# Side-chain replacements in a nanobody directed at a PARCEL domain protein

Target, a PARCEL domain protein from Mycoplasma leachii: MFSKTKLFNGDITKWNISNVTSMRQMFQGAKGFKRSLSSWKPIKVTHAKDFRKDAESNIPKENLPKFSEEILKTL

Starting nanobody (VHH): QVQLQESGGGLVQAGGSLRLSCAASGGSISNYNIAWFRQAPGKAREFAAGIYTIIGFTDYEDSVKGRFTISRDNAKNTMYLQMNSLKPEDTAVYYCAAQPANELYNLGNREFFDYWGKGTQVTVSS

This is the structural model for those sequences.
Amino acid sequence: MFSKTKLFNGDITKWNISNVTSMRQMFQGAKGFKRSLSSWKPIKVTHAKDFRKDAESNIPKENLPKFSEEILKTL
Amino acid sequence: QVQLQESGGGLVQAGGSLRLSCAASGGSISNYNIAWFRQAPGKAREFAAGIYTIIGFTDYEDSVKGRFTISRDNAKNTMYLQMNSLKPEDTAVYYCAAQPANELYNLGNREFFDYWGKGTQVTVSS
Repeated sequence: MFSKTKLFNGDITKWNISNVTSMRQMFQGAKGFKRSLSSWKPIKVTHAKDFRKDAESNIPKENLPKFSEEILKTL
Repeated sequence: QVQLQESGGGLVQAGGSLRLSCAASGGSISNYNIAWFRQAPGKAREFAAGIYTIIGFTDYEDSVKGRFTISRDNAKNTMYLQMNSLKPEDTAVYYCAAQPANELYNLGNREFFDYWGKGTQVTVSS
């Protein structure tokens, strides 16, 4: 039921995510999402499992937030 | 531990307006992302509107976009849902819900909300 994201094409690249600790399932199923998130440097994120589950073609690796290698392995 | 209590529901004619309130106690709403879910008769509880508090982003289910507005008043520790241009299809029990503000979960996933109100009935007549 909730495979779709409600996050849309506003200027989310300007969001201040420096205090965010979890991005689990944030873009799960977000088949309409088209923006690059590569400007995000999520320095406090410790959990991001399923961040782009069912939306991998919409958010290819080069468009992901700058996750640490540890977090990238857990996606 | 935050506790949530909805109010402001009732019977309204189609085309009318209601404002729902979600009063919080035992914690500050500024520490939580807040959402409204609704459950129509015979249906699952589904997302209607929500806010990521730290980033100030609001989101709406497509069917309510342009008609509903989520807002908050930190001084009153209360979240609001302004519902305009109400339709019979908006008839449901409306629940407010909260999750820690430092999480960027999908607001539409009720599994990630730890705190829930008891709900308030909204009935929209033809």

The site lay in the target's loops. Nanobody CDR2 covered target Leu7 and Trp15, CDR3 ran along the stretch from Val20 to Met26, and framework Glu61 paired with target Lys6. Numbering is sequential along each chain, not by an antibody scheme; all target residues named here are numbered 40 or below, and all nanobody residues 52 or above.

All structures were computer models, and binding effects were predicted from them rather than measured. Each trial was compared with the best design up to that point, called the parent.

## Trial 1: Phe57Ser and Leu104Pro

In CDR2, Phe57 rested on target Leu7 and Trp15. In CDR3, Leu104 touched Val20 and Met26 and formed a backbone hydrogen bond with Ser22. Predicted binding was weaker with both replaced, and the variant could not be placed reliably. Either loss of hydrophobic bulk might have been responsible.

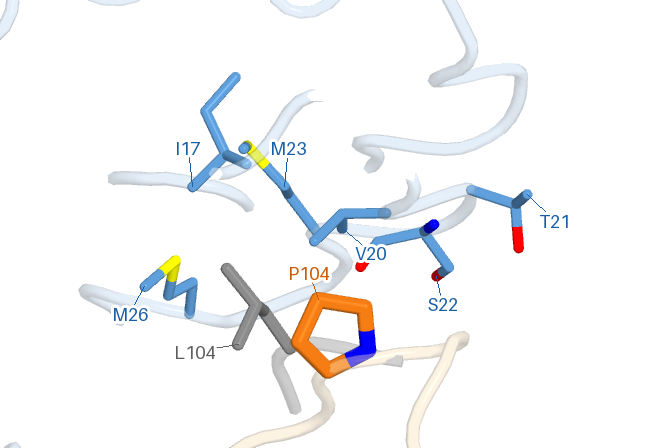
Leu104Pro laid onto the parent's pose near Val20, Ser22 and Met26, with the old side chain gray, the new one orange and target residues blue. Each close-up shows one of several predicted models, with close polar atoms joined by dashes; the description keeps to bonds found in a majority of the models.

## Trial 2: Leu104Pro

Replacing only Leu104, the contact with target Val20, Ser22 and Met26, lowered predicted affinity and gave no dependable pose. Proline was thus harmful by itself, probably because its ring constrains the backbone and lacks leucine's reach.

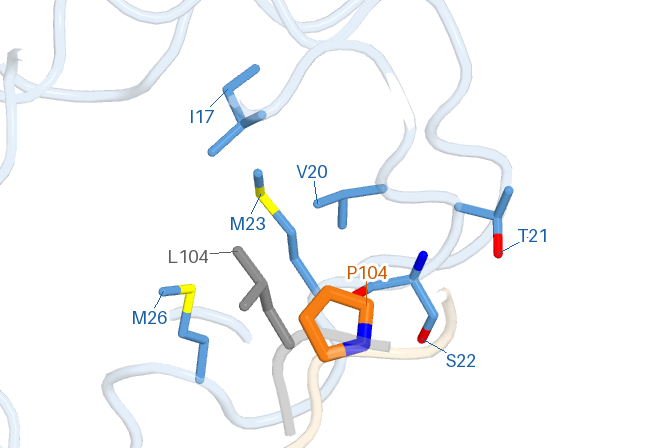
Leu104Pro superposed on the parent's pose beside target Val20, Ser22 and Met26.

## Trial 3: Tyr52Arg and Leu104Ile

Tyr52 of CDR2 lay against target Trp15, and Leu104 against Val20 and Met26. Predicted affinity decreased, and the arrangement was uncertain. A charge near hydrophobic surface or isoleucine's earlier branching could each have spoiled the fit.

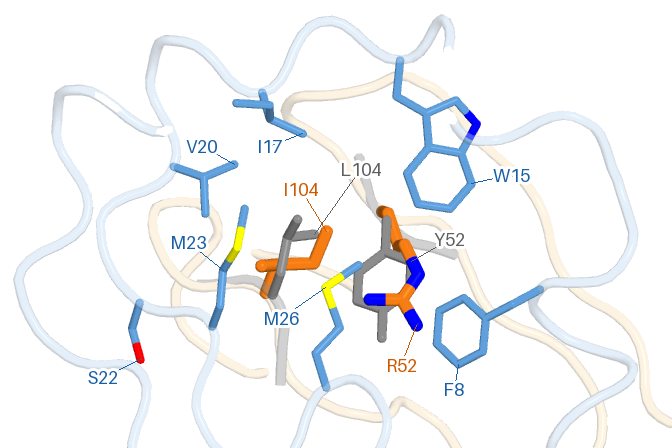
Leu104Ile and Tyr52Arg with target Trp15, Val20 and Met26.

## Trial 4: Tyr105Arg

Tyr105 of CDR3 lay along target Arg24 and hydrogen-bonded to it. With arginine there, predicted binding was much stronger, and the variant became the parent.

Arg105 contacted Arg24 and Gln25, although the adjacent positive charges would ordinarily repel. The pose shifted: nanobody Asp62 paired with target Lys6, Glu103 settled against Arg24, and Leu104 lost its backbone bond to Ser22. The gain may have come from this wider rearrangement.

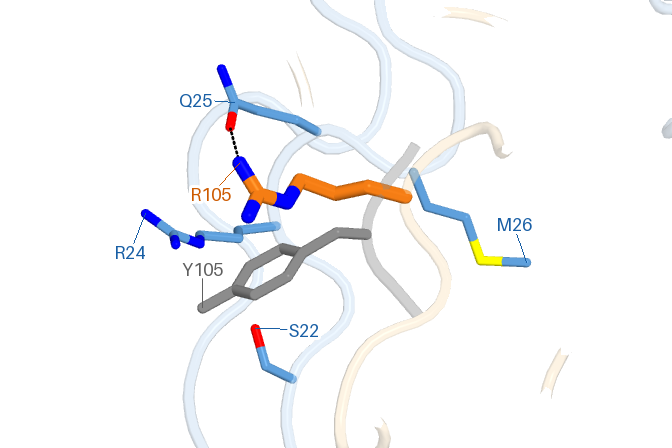
Tyr105Arg beside target Arg24 and Gln25.

## Trial 5: Ile54Glu and Leu104Val

Ile54 of CDR2 touched target Asn19, while Leu104 now sat among Trp15, Val20 and Met26. Predicted affinity fell sharply, with no convincing pose. Valine may have underfilled this hydrophobic patch, but the added charge could also have contributed.

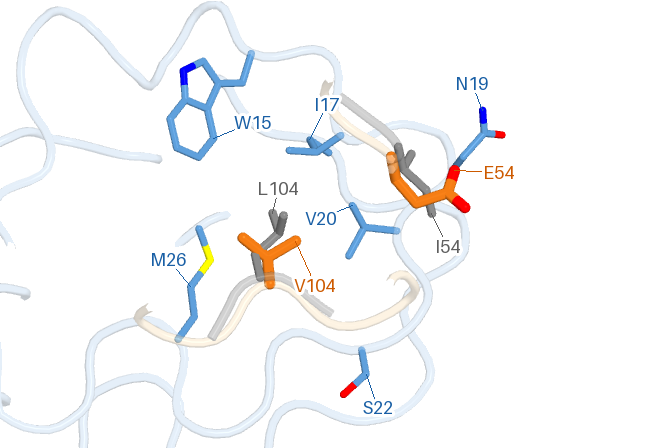
Leu104Val and Ile54Glu with target Trp15, Asn19, Val20 and Met26.

## Trial 6: Glu103Ser and Leu104Met

Glu103 of CDR3 touched target Ser22 and formed a salt bridge with Arg24, next to Leu104 in its hydrophobic patch. The pair of replacements made predicted binding much weaker. Met104 retained leucine's partners and bonded to the Ser22 backbone, but Ser103 only grazed Ser22, and Asn102 lost its backbone bond to target Thr21. The missing salt bridge was a plausible cause.

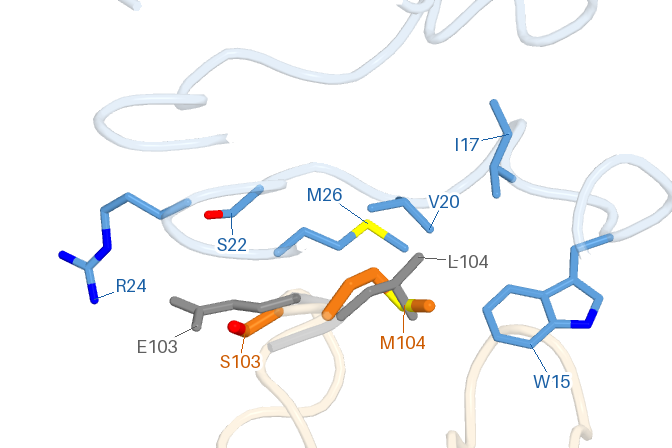
Leu104Met and Glu103Ser near target Trp15, Ser22, Arg24 and Met26.

## Trial 7: Gly108His

Gly108 of CDR3 had no persistent contact with the target. Histidine increased predicted affinity and was carried forward alongside Arg105. Its ring lay against target Lys6 and Leu7, and nanobody Asn106 gained a hydrogen bond to the Lys4 backbone. The side chain probably extended the interface over previously unused surface.

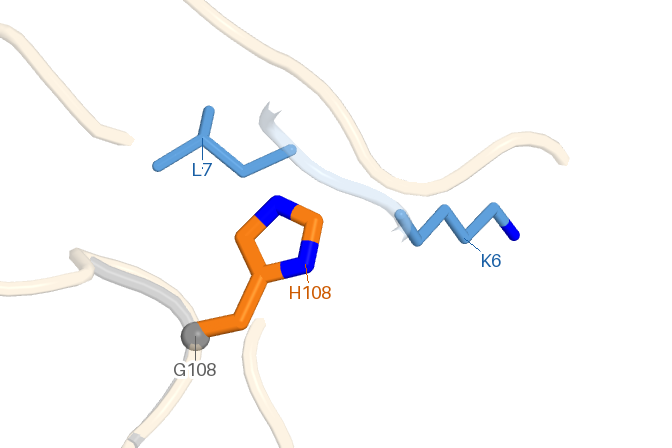
Gly108His beside target Lys6 and Leu7.

## Trial 8: Asp59Ile and Asn106Phe

Asp59 of CDR2 and Asn106 of CDR3 both touched target Leu7, and Asn106 also bonded to the Lys4 backbone. Predicted affinity was lower after their replacement. Ile59 stayed on Leu7 and Phe106 met Lys4 and Phe8, but the hydrogen bond disappeared, and Tyr52 and Phe57 left Leu7. These losses apparently outweighed the new packing.

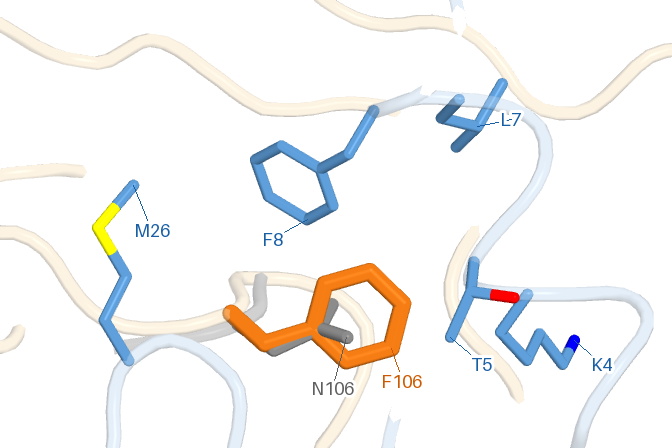
Asn106Phe among target Lys4, Leu7 and Phe8.

## Trial 9: Arg105Gln

Arg105 lay against target Gln25 and the like-charged Arg24. Glutamine left predicted binding far weaker. It touched Arg24 and hydrogen-bonded to Ser22, but the pose moved, taking Tyr52 off target Leu7 and Trp15, and Ile54 off Asn19. Relieving the repulsion evidently did not suffice, perhaps because CDR2 packing suffered.

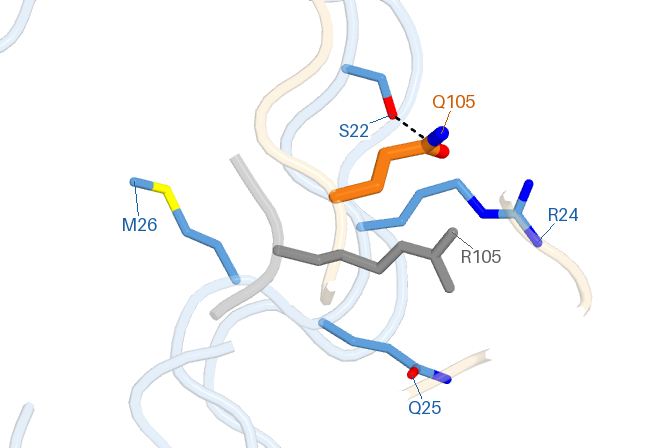
Arg105Gln with target Ser22, Arg24 and Gln25.

## Trial 10: Glu103Ser

Glu103, the salt-bridge partner of target Arg24, was this time replaced alone. Predicted affinity decreased greatly. Ser103 touched only Ser22, and Arg105 lost its packing on Arg24 and Gln25, though it hydrogen-bonded to the latter. The acid had probably helped the two arginines lie close together.

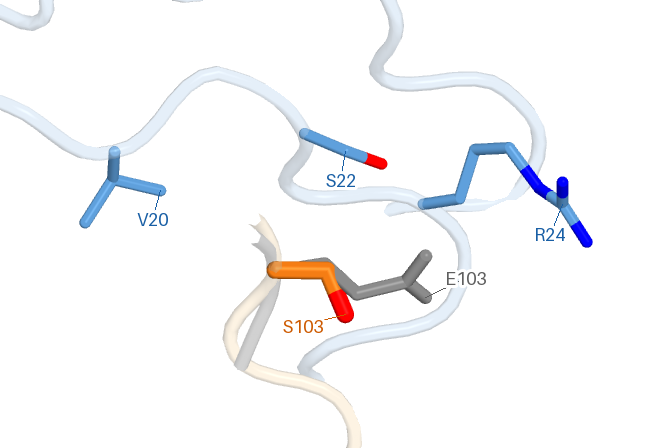
Glu103Ser near target Ser22 and Arg24.

## Trial 11: Ile55Phe

Ile55 of CDR2 rested on target Trp15. With phenylalanine, predicted binding was weaker. The ring reached both Trp15 and Asn16, but the nanobody shifted, separating Tyr52 from Leu7 and Trp15, and Ile54 from Asn19. The added bulk seemed to cost its neighbours more than it contributed.

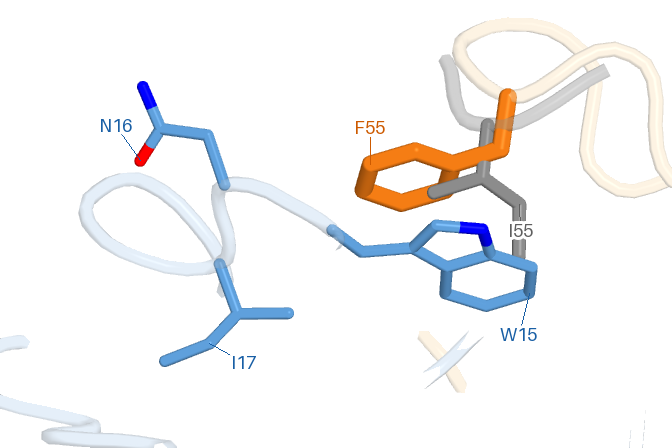
Ile55Phe beside target Trp15 and Asn16, with the parent laid onto the variant's pose.

## Trial 12: Arg105Ile

Isoleucine took the place of Arg105, which contacted target Arg24 and Gln25. Predicted affinity was much lower, and no reliable complex emerged. A branched, nonpolar side chain was presumably ill suited to these polar surroundings.

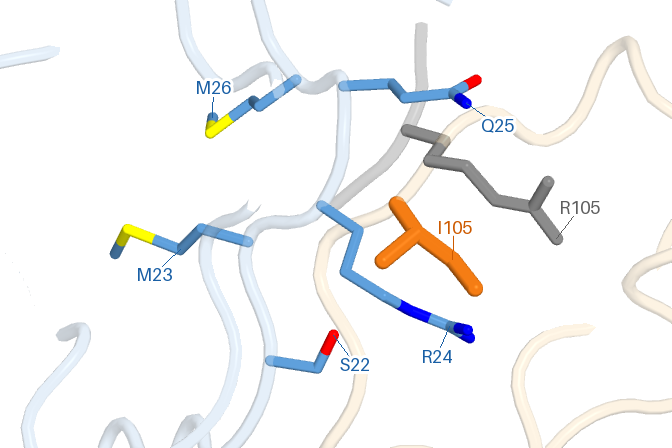
Arg105Ile with target Arg24 and Gln25.

## Trial 13: Glu103Arg

This replacement reversed the charge of the residue paired with target Arg24. A large decrease in predicted affinity followed, and the pose was unresolved. As with serine, the acid was lost, and a further positive charge near Arg24 and nanobody Arg105 probably added repulsion.

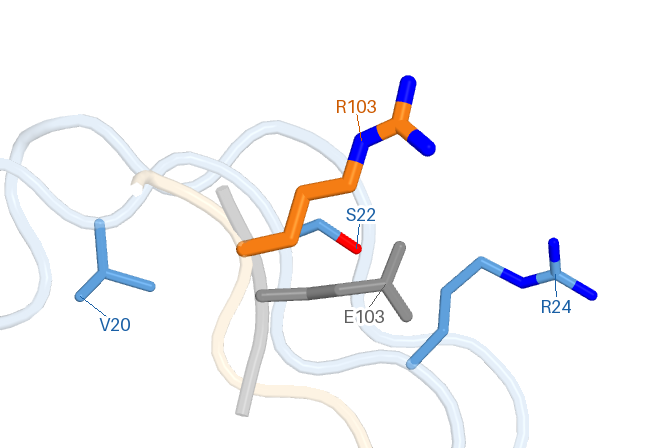
Glu103Arg near target Ser22 and Arg24.

## Trial 14: Asn106Ile

Asn106 touched target Leu7 and bonded to the Lys4 backbone. Predicted binding became much weaker with isoleucine. Ile106 contacted Phe8 instead, while the Asp62 salt bridge to Lys6 and the Glu103 packing on Arg24 were lost. Although Leu104 gained target Met23 and Trp40, the polar anchor at 106 appeared to matter more.

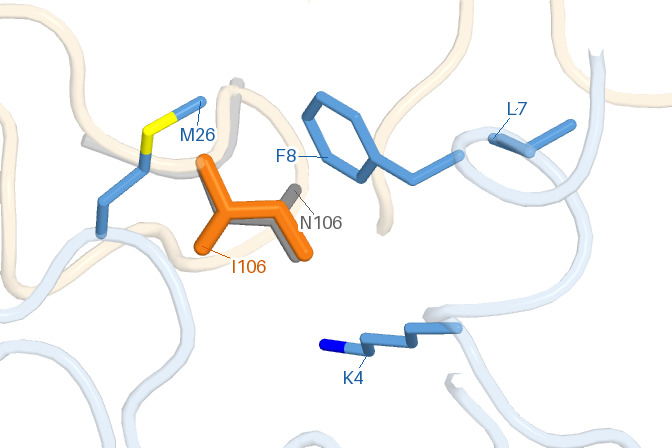
Asn106Ile among target Lys4, Leu7 and Phe8.

## Trial 15: Tyr52Ile and Asn106Trp

Tyr52 covered target Leu7 and Trp15, and Asn106 engaged Lys4 and Leu7. Together the replacements greatly lowered predicted affinity. Trp106 reached Phe2, Phe8 and Trp15, but Ile52 kept only Trp15, and Phe57 and Asp59 left Leu7. Hydrophobic contact again seemed a poor exchange for asparagine's hydrogen bond, though Tyr52Ile may have shared the responsibility.

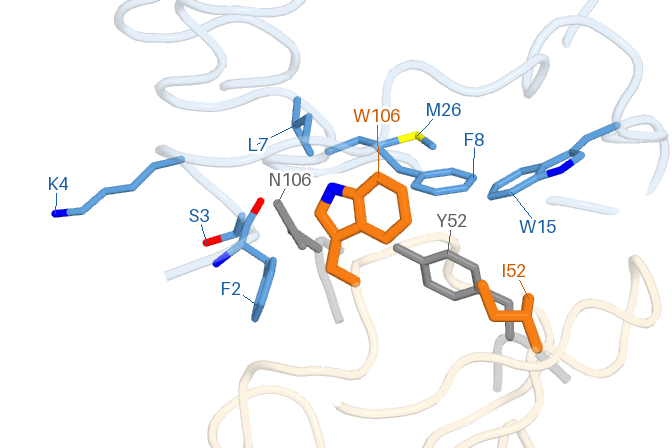
Asn106Trp and Tyr52Ile with target Phe2, Leu7, Phe8 and Trp15.

## Trial 16: Phe112Thr

Phe112 of CDR3 lay across target Gln25 and Gln28. Threonine gave much weaker predicted binding. It made no lasting target contact, and Glu103 and Arg105 lost packing on Arg24 and Gln25, respectively. The broad ring had probably supported this edge of the interface.

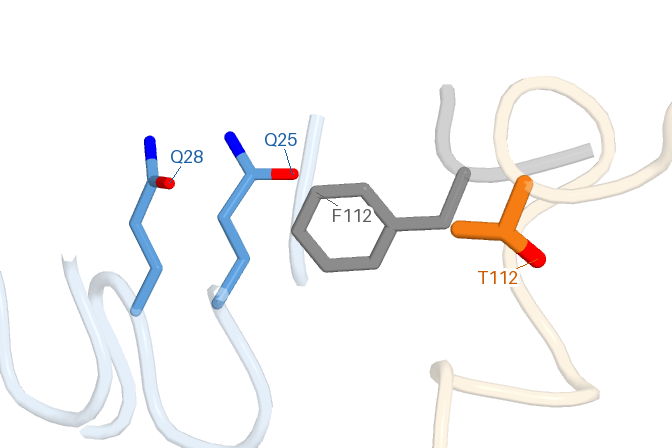
Phe112Thr beside target Gln25 and Gln28.

## Trial 17: Ile55Ala and Asn109Phe

Ile55 contacted target Trp15, whereas Asn109 of CDR3 only brushed Lys4. Predicted affinity dropped steeply, and the model offered no trustworthy placement. Alanine may have left Trp15 poorly covered, but its effect could not be separated from that of Phe109.

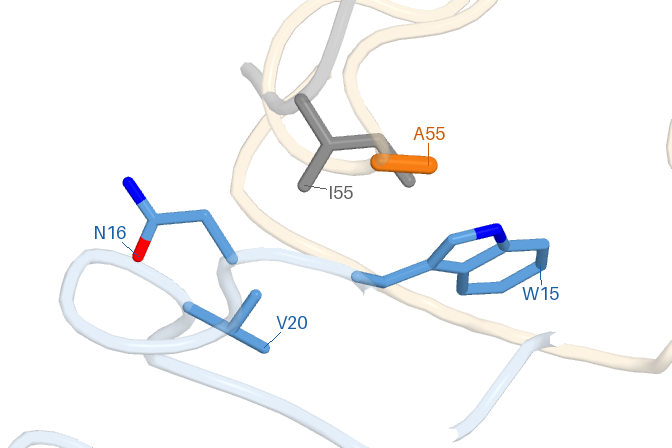
Ile55Ala with target Trp15, Asn16 and Val20.

## Trial 18: Phe57Leu and Leu104Phe

Phe57 lay on target Leu7 and Trp15, and Leu104 on Trp15, Val20 and Met26. Exchanging their side chains made predicted binding far weaker and left the pose in doubt. Both remained hydrophobic, suggesting that shape mattered at one or both positions.

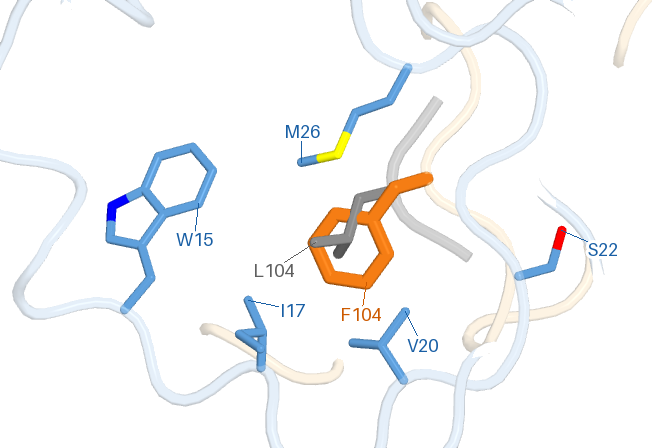
Leu104Phe among target Trp15, Val20 and Met26.

## Trial 19: Ile55Tyr and Arg105Asp

Ile55 touched target Trp15, and Arg105 touched Arg24 and Gln25. Predicted affinity increased greatly, and both replacements were kept.

Tyr55 stayed on Trp15 and hydrogen-bonded to the Asn16 backbone. Asp105 formed a salt bridge with Arg24 and hydrogen bonds to Ser22 and the backbone of Met23 and Arg24. The pose shifted, moving Tyr52 and Asp59 from target Leu7 to Met1 and bringing Phe57 onto Phe2. Tyrosine's hydroxyl and aspartate's charge plausibly supplied what phenylalanine and glutamine had lacked, but neither replacement was tested alone.

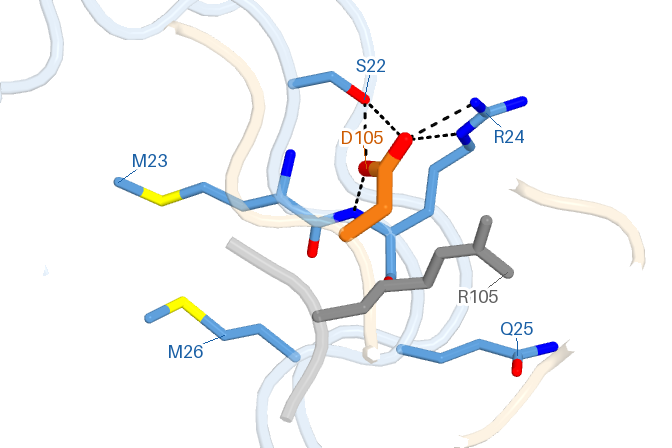
Arg105Asp with target Ser22, Met23 and Arg24.

## The resulting design

The best design overall came from trial 19 and differed from the start by Ile55Tyr, Tyr105Asp and Gly108His. Its predicted binding was much stronger than the starting nanobody's, and its interface was modelled with confidence.

Final sequence: QVQLQESGGGLVQAGGSLRLSCAASGGSISNYNIAWFRQAPGKAREFAAGIYTIYGFTDYEDSVKGRFTISRDNAKNTMYLQMNSLKPEDTAVYYCAAQPANELDNLHNREFFDYWGKGTQVTVSS

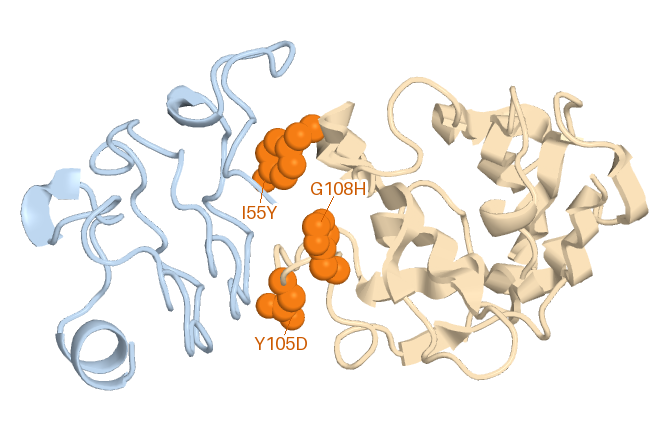
The final complex, with the target pale blue, the nanobody pale orange and side chains differing from the start as orange spheres.

## What the predictions favored

The predictions favored a close-fitting hydrophobic cover around target Trp15. Nanobody Tyr52, Tyr55 and Phe57 supplied aromatic rings, while Leu104 sat among Trp15, Val20, Met23 and Met26. No variant that replaced this leucine improved predicted binding, although only proline was tested alone.

Along target Thr21 to Gln25, they favored hydrogen bonding and an acid near Arg24. Glu103 provided that acid in the Arg105 designs, and Asp105 did so in the final one, where Asn102, Leu104 and Asn106 also bonded to the target backbone. Position 112 suited an aromatic ring against Gln25, and position 108 suited histidine over glycine, finally contacting target Met1.

The changes to avoid were proline at 104, serine or arginine at 103, glutamine or isoleucine at 105, hydrophobic residues at 106, threonine at 112, and phenylalanine alone at 55. Because the pose could shift, a new local contact was no guarantee of higher predicted affinity.